# Mutating a nanobody against cadherin-6

The target is a cadherin domain of human cadherin-6: SKLAYILQIREDAQINTTIGSVTAQDPDAARNPVKYSVDRHTDMDRIFNIDSGNGSIFTSKLLDRETLLWHNITVIATEINNPKQSSRVPLYIKVLDVNDNAP

The starting nanobody, numbered sequentially along its chain: QVQLVETGGGLVQAGGSLRLSCAASGNIFSINIMGWFRQAPGKQRELVAAIDRDGSTRYADSVKGRFTISRDNTKGSVYLQMNSLKPEDTAVYYCAASSEIPKYLYQSYWGRGTQVTVSS

All structures and changes in binding described here are predicted, not measured.

1. Predicted affinity after D52R and S98D stands below that of the starting design, and the variant has no reliable pose. D52 in CDR2 makes a salt bridge with target K94, so arginine puts like charges together. S98 in CDR3 hydrogen-bonds to target Q8 and the backbone of I6, where aspartate cannot donate as a hydroxyl does. Either mutation could be responsible.

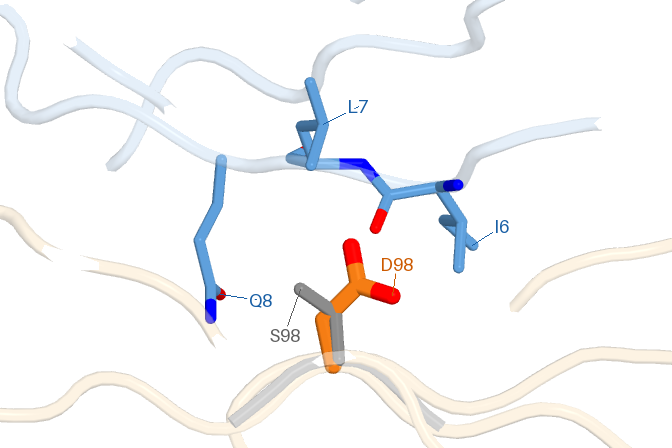
S98D beside target I6, L7 and Q8, with the variant laid onto the earlier pose, the old side chain gray, the new one orange and the target blue. Each close-up shows one of several predicted models, with close polar atoms joined by dashes; the discussion ignores those that don't recur across predictions.

2. Against the starting design, Y104L with Y106R likely loses on binding. In CDR3, Y104 only grazes target T18, while Y106 rests on target Q8. The variant cannot be placed with confidence, so we cannot tell whether the lost rings or the added charge matter more.

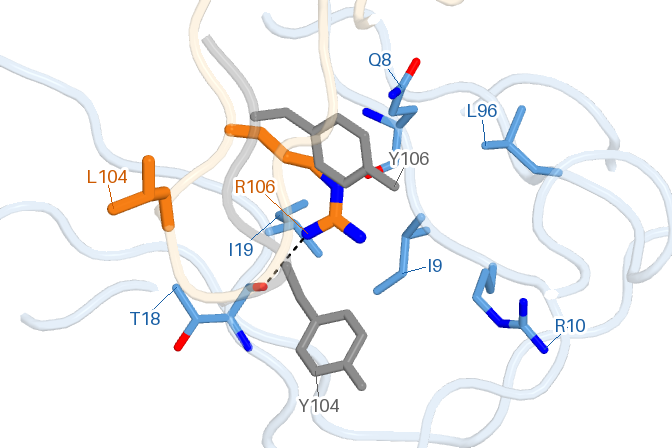
Y106R and Y104L, with target Q8, T18 and I19 among the residues drawn.

3. According to the prediction, Y104A and S108I make the binder worse at holding the target, and its position becomes uncertain. S108, at the end of CDR3, hydrogen-bonds to the backbone of target I6. Isoleucine has no polar group to offer that strand, which may explain the loss, although the ring at 104 goes too.

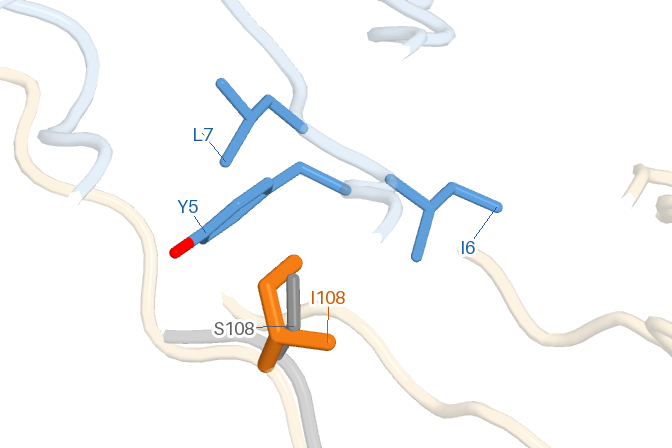
S108I beside target Y5, I6 and L7, with the variant laid onto the earlier pose.

4. Our model estimates that S98A with Y106F diminishes binding. Each mutation removes just a hydroxyl, yet no dependable pose emerges. The serine's is the likelier one to be missed, since it hydrogen-bonds to the target strand at I6 and Q8, whereas Y106 only packs against Q8.

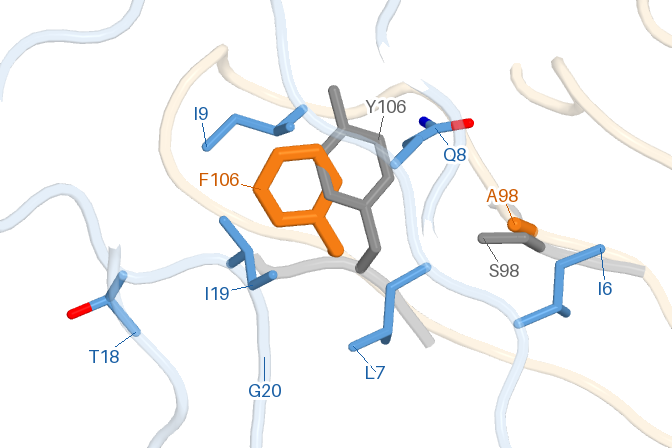
Y106F and S98A near target I6 to I9 and T18 to G20.

5. The S56D, S108N variant looks, in the prediction, like a better binder than the starting design. Serine 56 in CDR2 barely reaches target K94, while aspartate forms a salt bridge with target R65. N108 keeps the hydrogen bond to the backbone of target I6 and now packs against that residue too. Either could help, and both are carried forward in the best design so far.

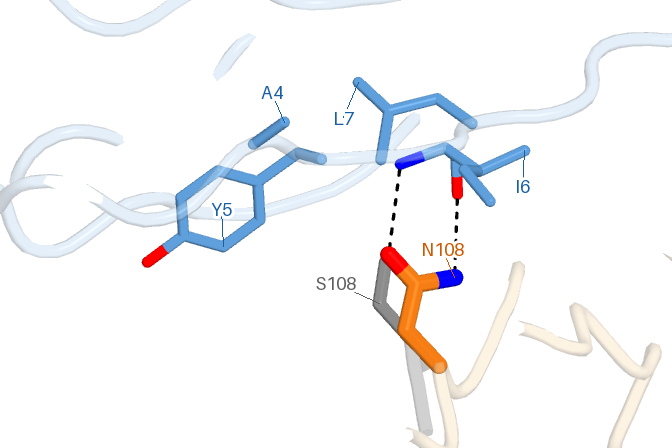
S108N beside target A4, Y5, I6 and L7.

6. The next mutation is S99G, and the predicted outcome is essentially no change in binding. Serine and glycine at this CDR3 position both just brush target Q8, so the side chain seems to contribute little. S99 stays.

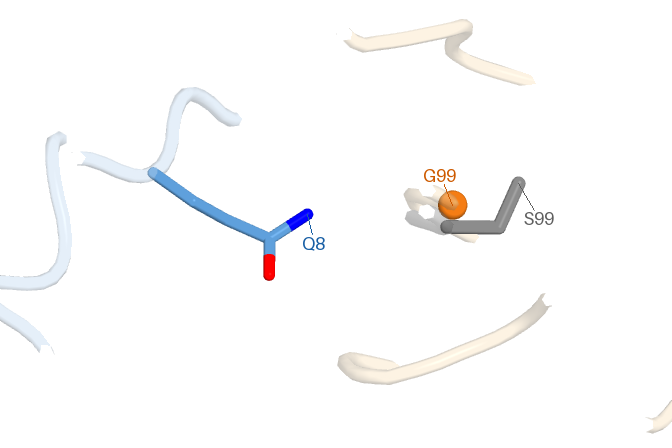
S99G beside target Q8.

7. Computed affinity after I33R and Y106M stands far below that of the best design so far, with no credible pose. I33 in CDR1 sits against target I6, Q8, W70 and K94, and arginine would bring a positive charge to a largely nonpolar patch beside a lysine. Methionine also replaces the Y106 ring, which by now lies on target Y5, L7 and G20.

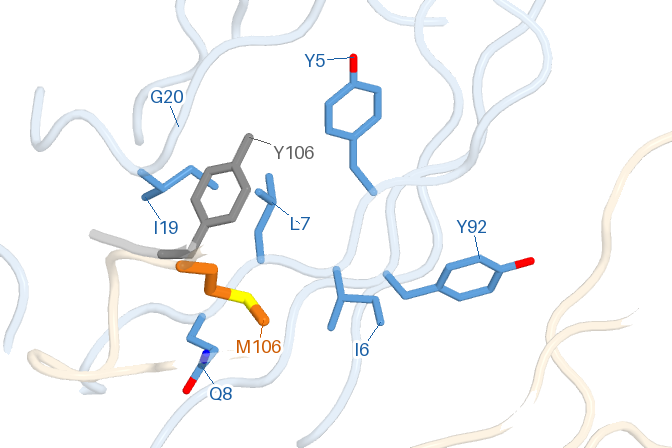
Y106M near target Y5, L7, Q8 and G20, with the variant laid onto the earlier pose.

8. Against the best design so far, S98R with N108L likely loses heavily on binding. Both original CDR3 side chains hydrogen-bond to the backbone of target I6. Leucine cannot do so, and arginine is probably too long to take the serine's place. Disturbing both anchors together may be why the pose is unresolved.

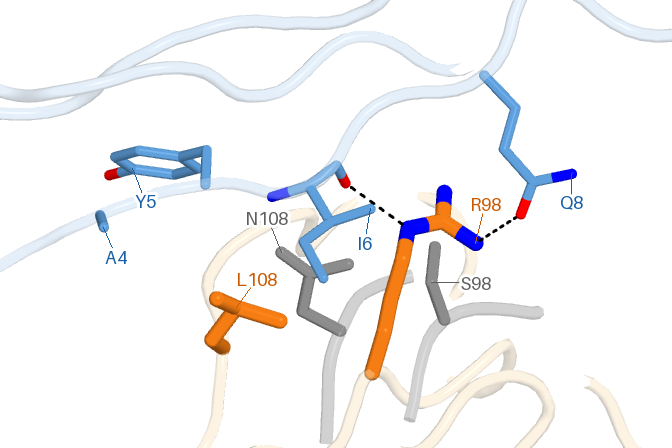
S98R and N108L beside target A4, Y5, I6 and Q8.

9. According to the prediction, S98Y and L105M make the binder much worse at holding the target, leaving no clear pose. L105 in CDR3 only skims target T18, I19 and G20, and methionine is a mild replacement. I suspect tyrosine 98 more, as its ring would carry the hydroxyl well beyond where serine meets target I6 and Q8.

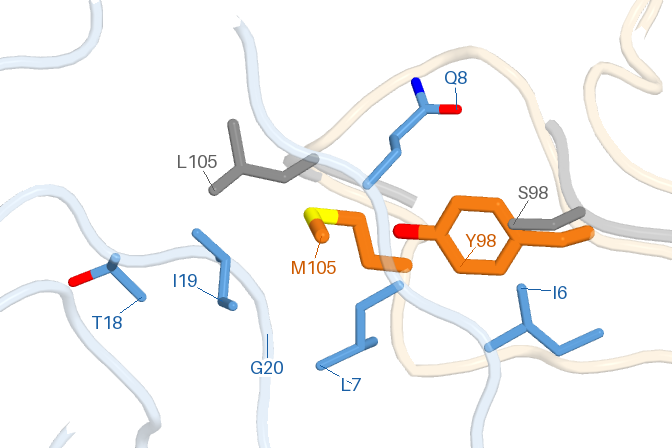
S98Y and L105M near target I6 to Q8 and T18 to G20.

10. Our model estimates that R58K with N108G weakens binding, and it cannot settle on a pose. R58 in CDR2 lies against target W70, and lysine keeps the charge but lacks the flat guanidinium group that suits an indole ring. Glycine 108 has no side chain to bond with or pack on target I6. The two effects cannot be separated.

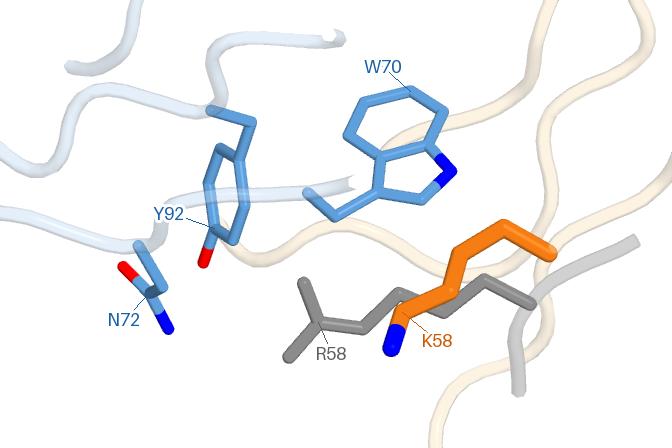
R58K beside target W70, N72 and Y92.

11. The S99A variant looks, as modelled, like neither a better nor a worse binder than the best design so far. Alanine makes the same glancing contact with target Q8 as serine and glycine, so the hydroxyl appears dispensable. The mutation is not kept.

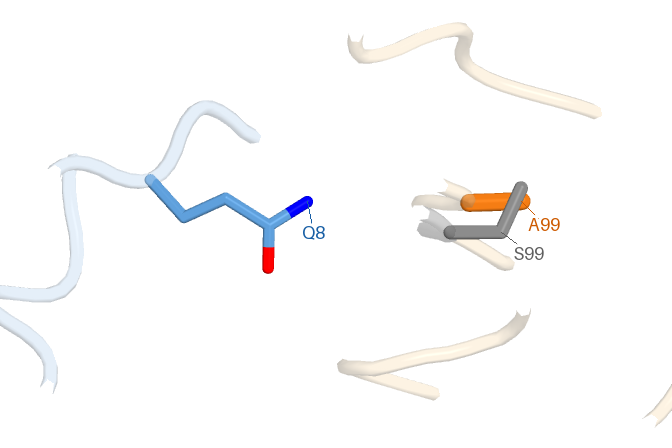
S99A beside target Q8.

12. The binder next takes S98N and Y106Q, and the predicted outcome is a large improvement in binding. N98 gives up the hydrogen bonds to target Q8 but packs against it and keeps the bond to the I6 backbone. Where Y106 only packed, Q106 lies on target L7 and Q8 and hydrogen-bonds to the backbones of Q8 and I19. An amide can both donate and accept, which plausibly lets it link these two strands. The credit belongs to the pair, and both are carried forward.

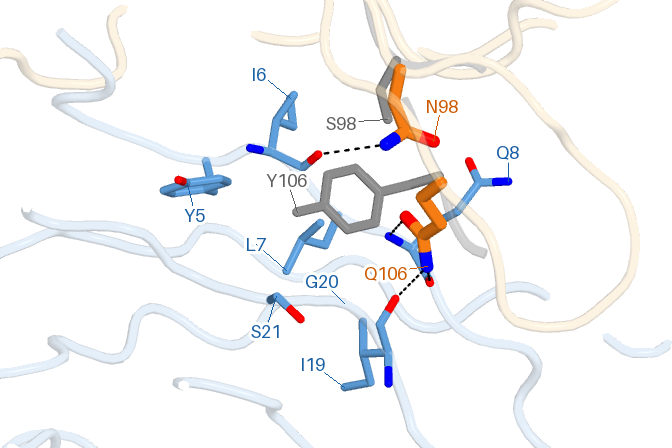
Y106Q and S98N near target Y5 to Q8 and I19 to S21.

13. Predicted affinity after N98A and Y104W stands below that of the best design so far. A98 packs on target I6 but cannot keep the hydrogen bond to its backbone, and W104 finds no lasting contact where tyrosine rested on target T17. A new bond from the binder's S99 backbone to target Q8 apparently does not make up for these losses.

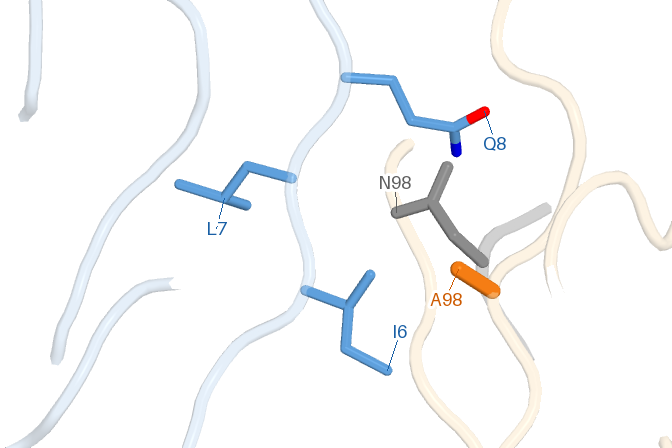
N98A beside target I6, L7 and Q8.

14. Against the best design so far, R58A with N98I likely loses badly on binding. Alanine strips away the side chain lying on target W70, and isoleucine puts a branched hydrocarbon where N98 bonds to the backbone of target I6. With both sites altered, no trustworthy pose remains.

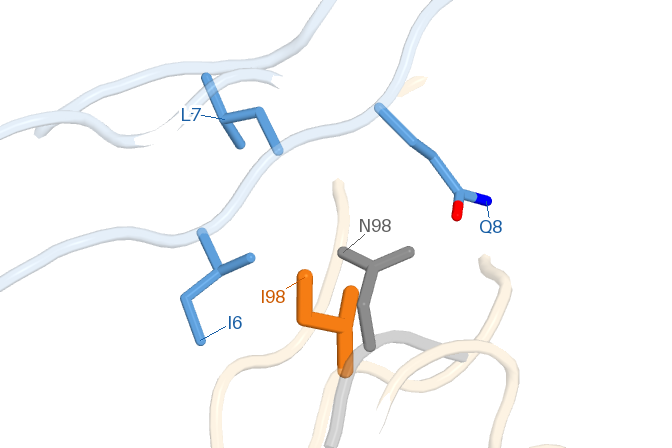
N98I beside target I6, L7 and Q8.

15. According to the prediction, N32I and I33R make the binder far worse at holding the target, and its placement is uncertain. In CDR1, N32 hydrogen-bonds to target Q8, which isoleucine cannot do, and I33 packs on target I6, W70 and K94. Both variants with R33 fare very poorly, suggesting that the charge is unwelcome, though each carries another mutation.

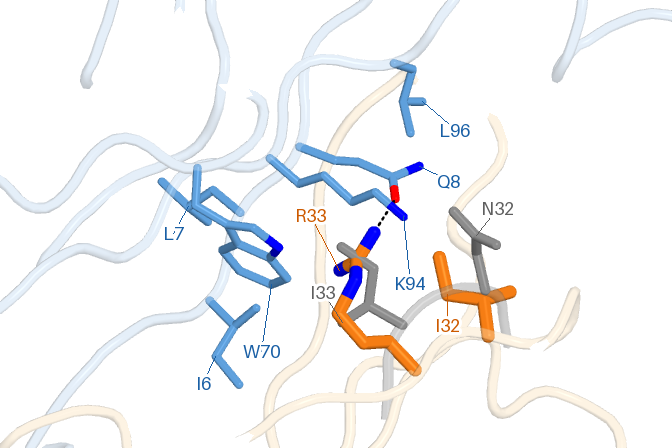
I33R and N32I near target I6, Q8, W70 and K94.

16. Our model estimates that Y104S with N108F reduces binding. S104 loses the tyrosine's contact with target T17. F108 packs on target Y5 and I6, so there is room for a ring, but the hydrogen bond to the I6 backbone is gone. The added packing seems not to repay the two losses.

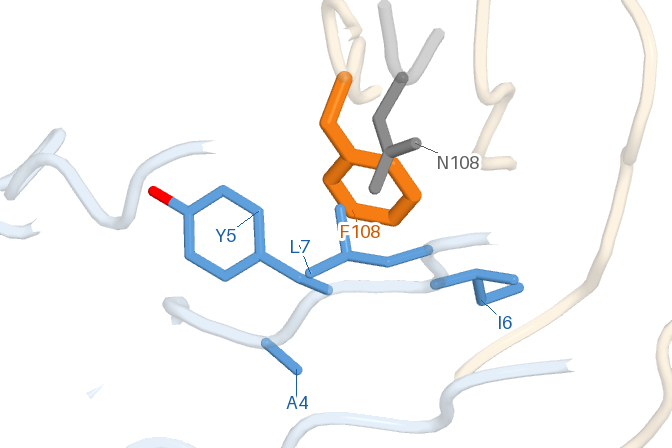
N108F beside target A4, Y5, I6 and L7.

17. The P102G variant looks, in the calculation, like a better binder than the best design so far, and it is carried forward. Neither residue makes steady contact with the target, so the contacts do not explain the gain. Glycine may let CDR3 adopt a shape that proline restricts.

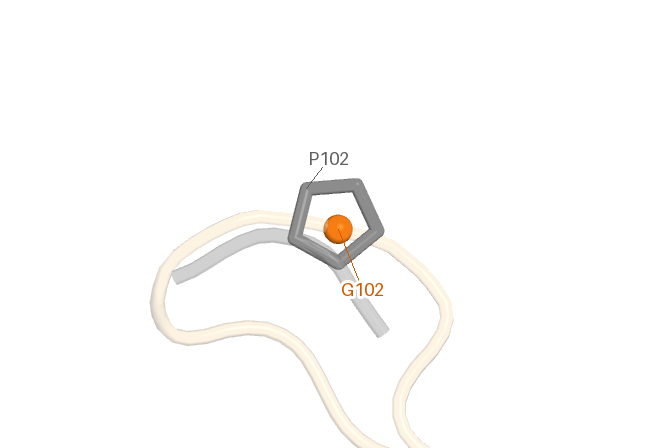
P102G, with no target residue close enough to be drawn.

18. The next mutations are I33L and L105G, and the predicted outcome is an improvement in binding. Leucine 33 keeps the contacts with target I6 and K94 and trades Q8 for W70, a natural partner for a nonpolar side chain. Position 105 has no steady contact before or after, but neighbouring Y104 now lies across target T18, I19 and G20, perhaps because glycine frees the loop. Either mutation may account for the gain, and both are kept.

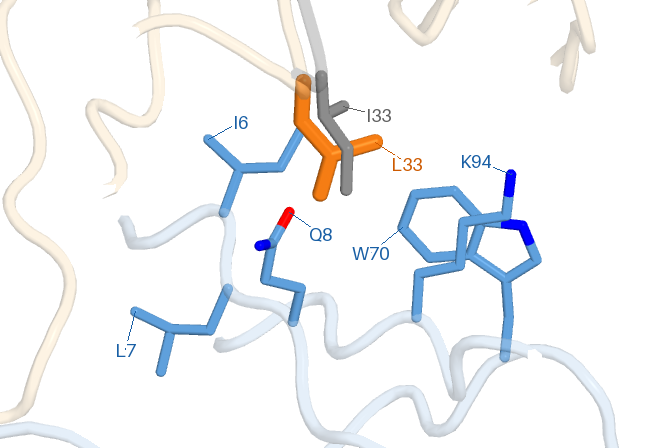
I33L near target I6, L7, Q8, W70 and K94.

19. Computed affinity after R58F and Q106E stands far below that of the best design so far. F58 still packs on target W70 but loses the hydrogen bond that arginine now makes to target N72. E106 holds no steady contact at all, where glutamine bonded to the backbones of target Q8 and I19. Glutamate has nearly the same shape but is charged and cannot donate a hydrogen bond, making it the likelier cause, though it is not tested alone.

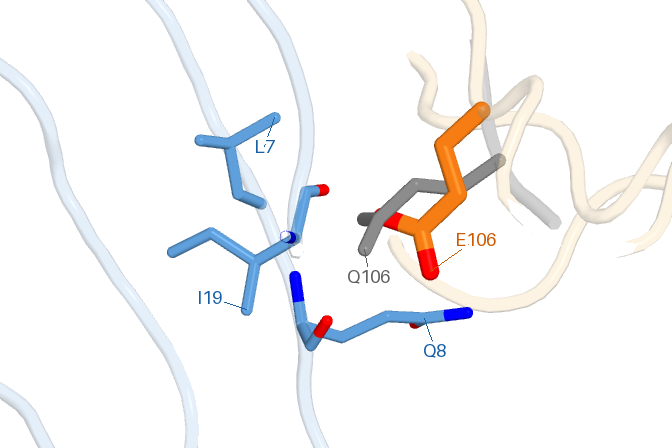
Q106E beside target L7, Q8 and I19.

The best design overall is variant 18, which carries I33L, S56D, S98N, P102G, L105G, Y106Q and S108N. It has a confidently modelled interface and is predicted to bind far better than the starting nanobody.

Final sequence: QVQLVETGGGLVQAGGSLRLSCAASGNIFSINLMGWFRQAPGKQRELVAAIDRDGDTRYADSVKGRFTISRDNTKGSVYLQMNSLKPEDTAVYYCAANSEIGKYGQQNYWGRGTQVTVSS

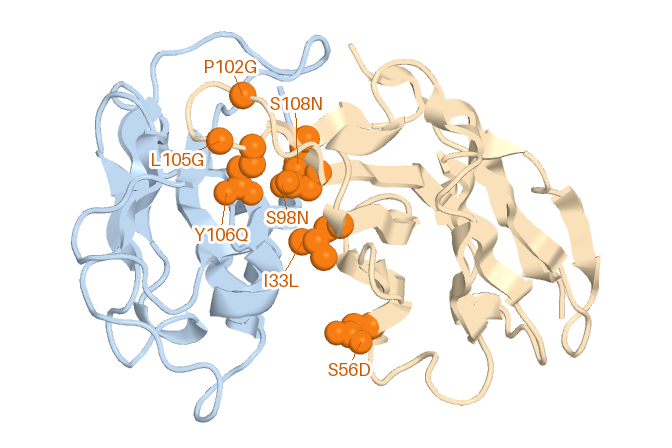
The final complex, with the target pale blue, the binder pale orange and the side chains that differ from the start as orange spheres.

The predictions favor a binder that hydrogen-bonds to the exposed backbone of target I6, Q8 and I19. Neutral amides suit this best among the residues tried, with asparagine at binder positions 98 and 108 and glutamine at 106, while binder N32 and E100 bond to Q8. Around this polar core, the favored arrangement has leucine at 33 against target I6, W70 and K94, aspartate at 52 paired with K94, arginine at 58 meeting W70 and N72, and tyrosine at 104 over T18 to G20. Framework residues F37, L47 and W110, never varied here, cover target A4, I6 and Y92 between them.

Glycine at binder positions 102 and 105 appears to help indirectly, although only 102 is tested alone, and position 99 accepts serine, glycine or alanine equally. Since most mutations come in pairs, the warnings are inferences. The predictions argue against positive charge at binder positions 33 and 52, against charge at 98 or 106, and against giving up the backbone hydrogen bonds at 98, 106 and 108 for nonpolar packing.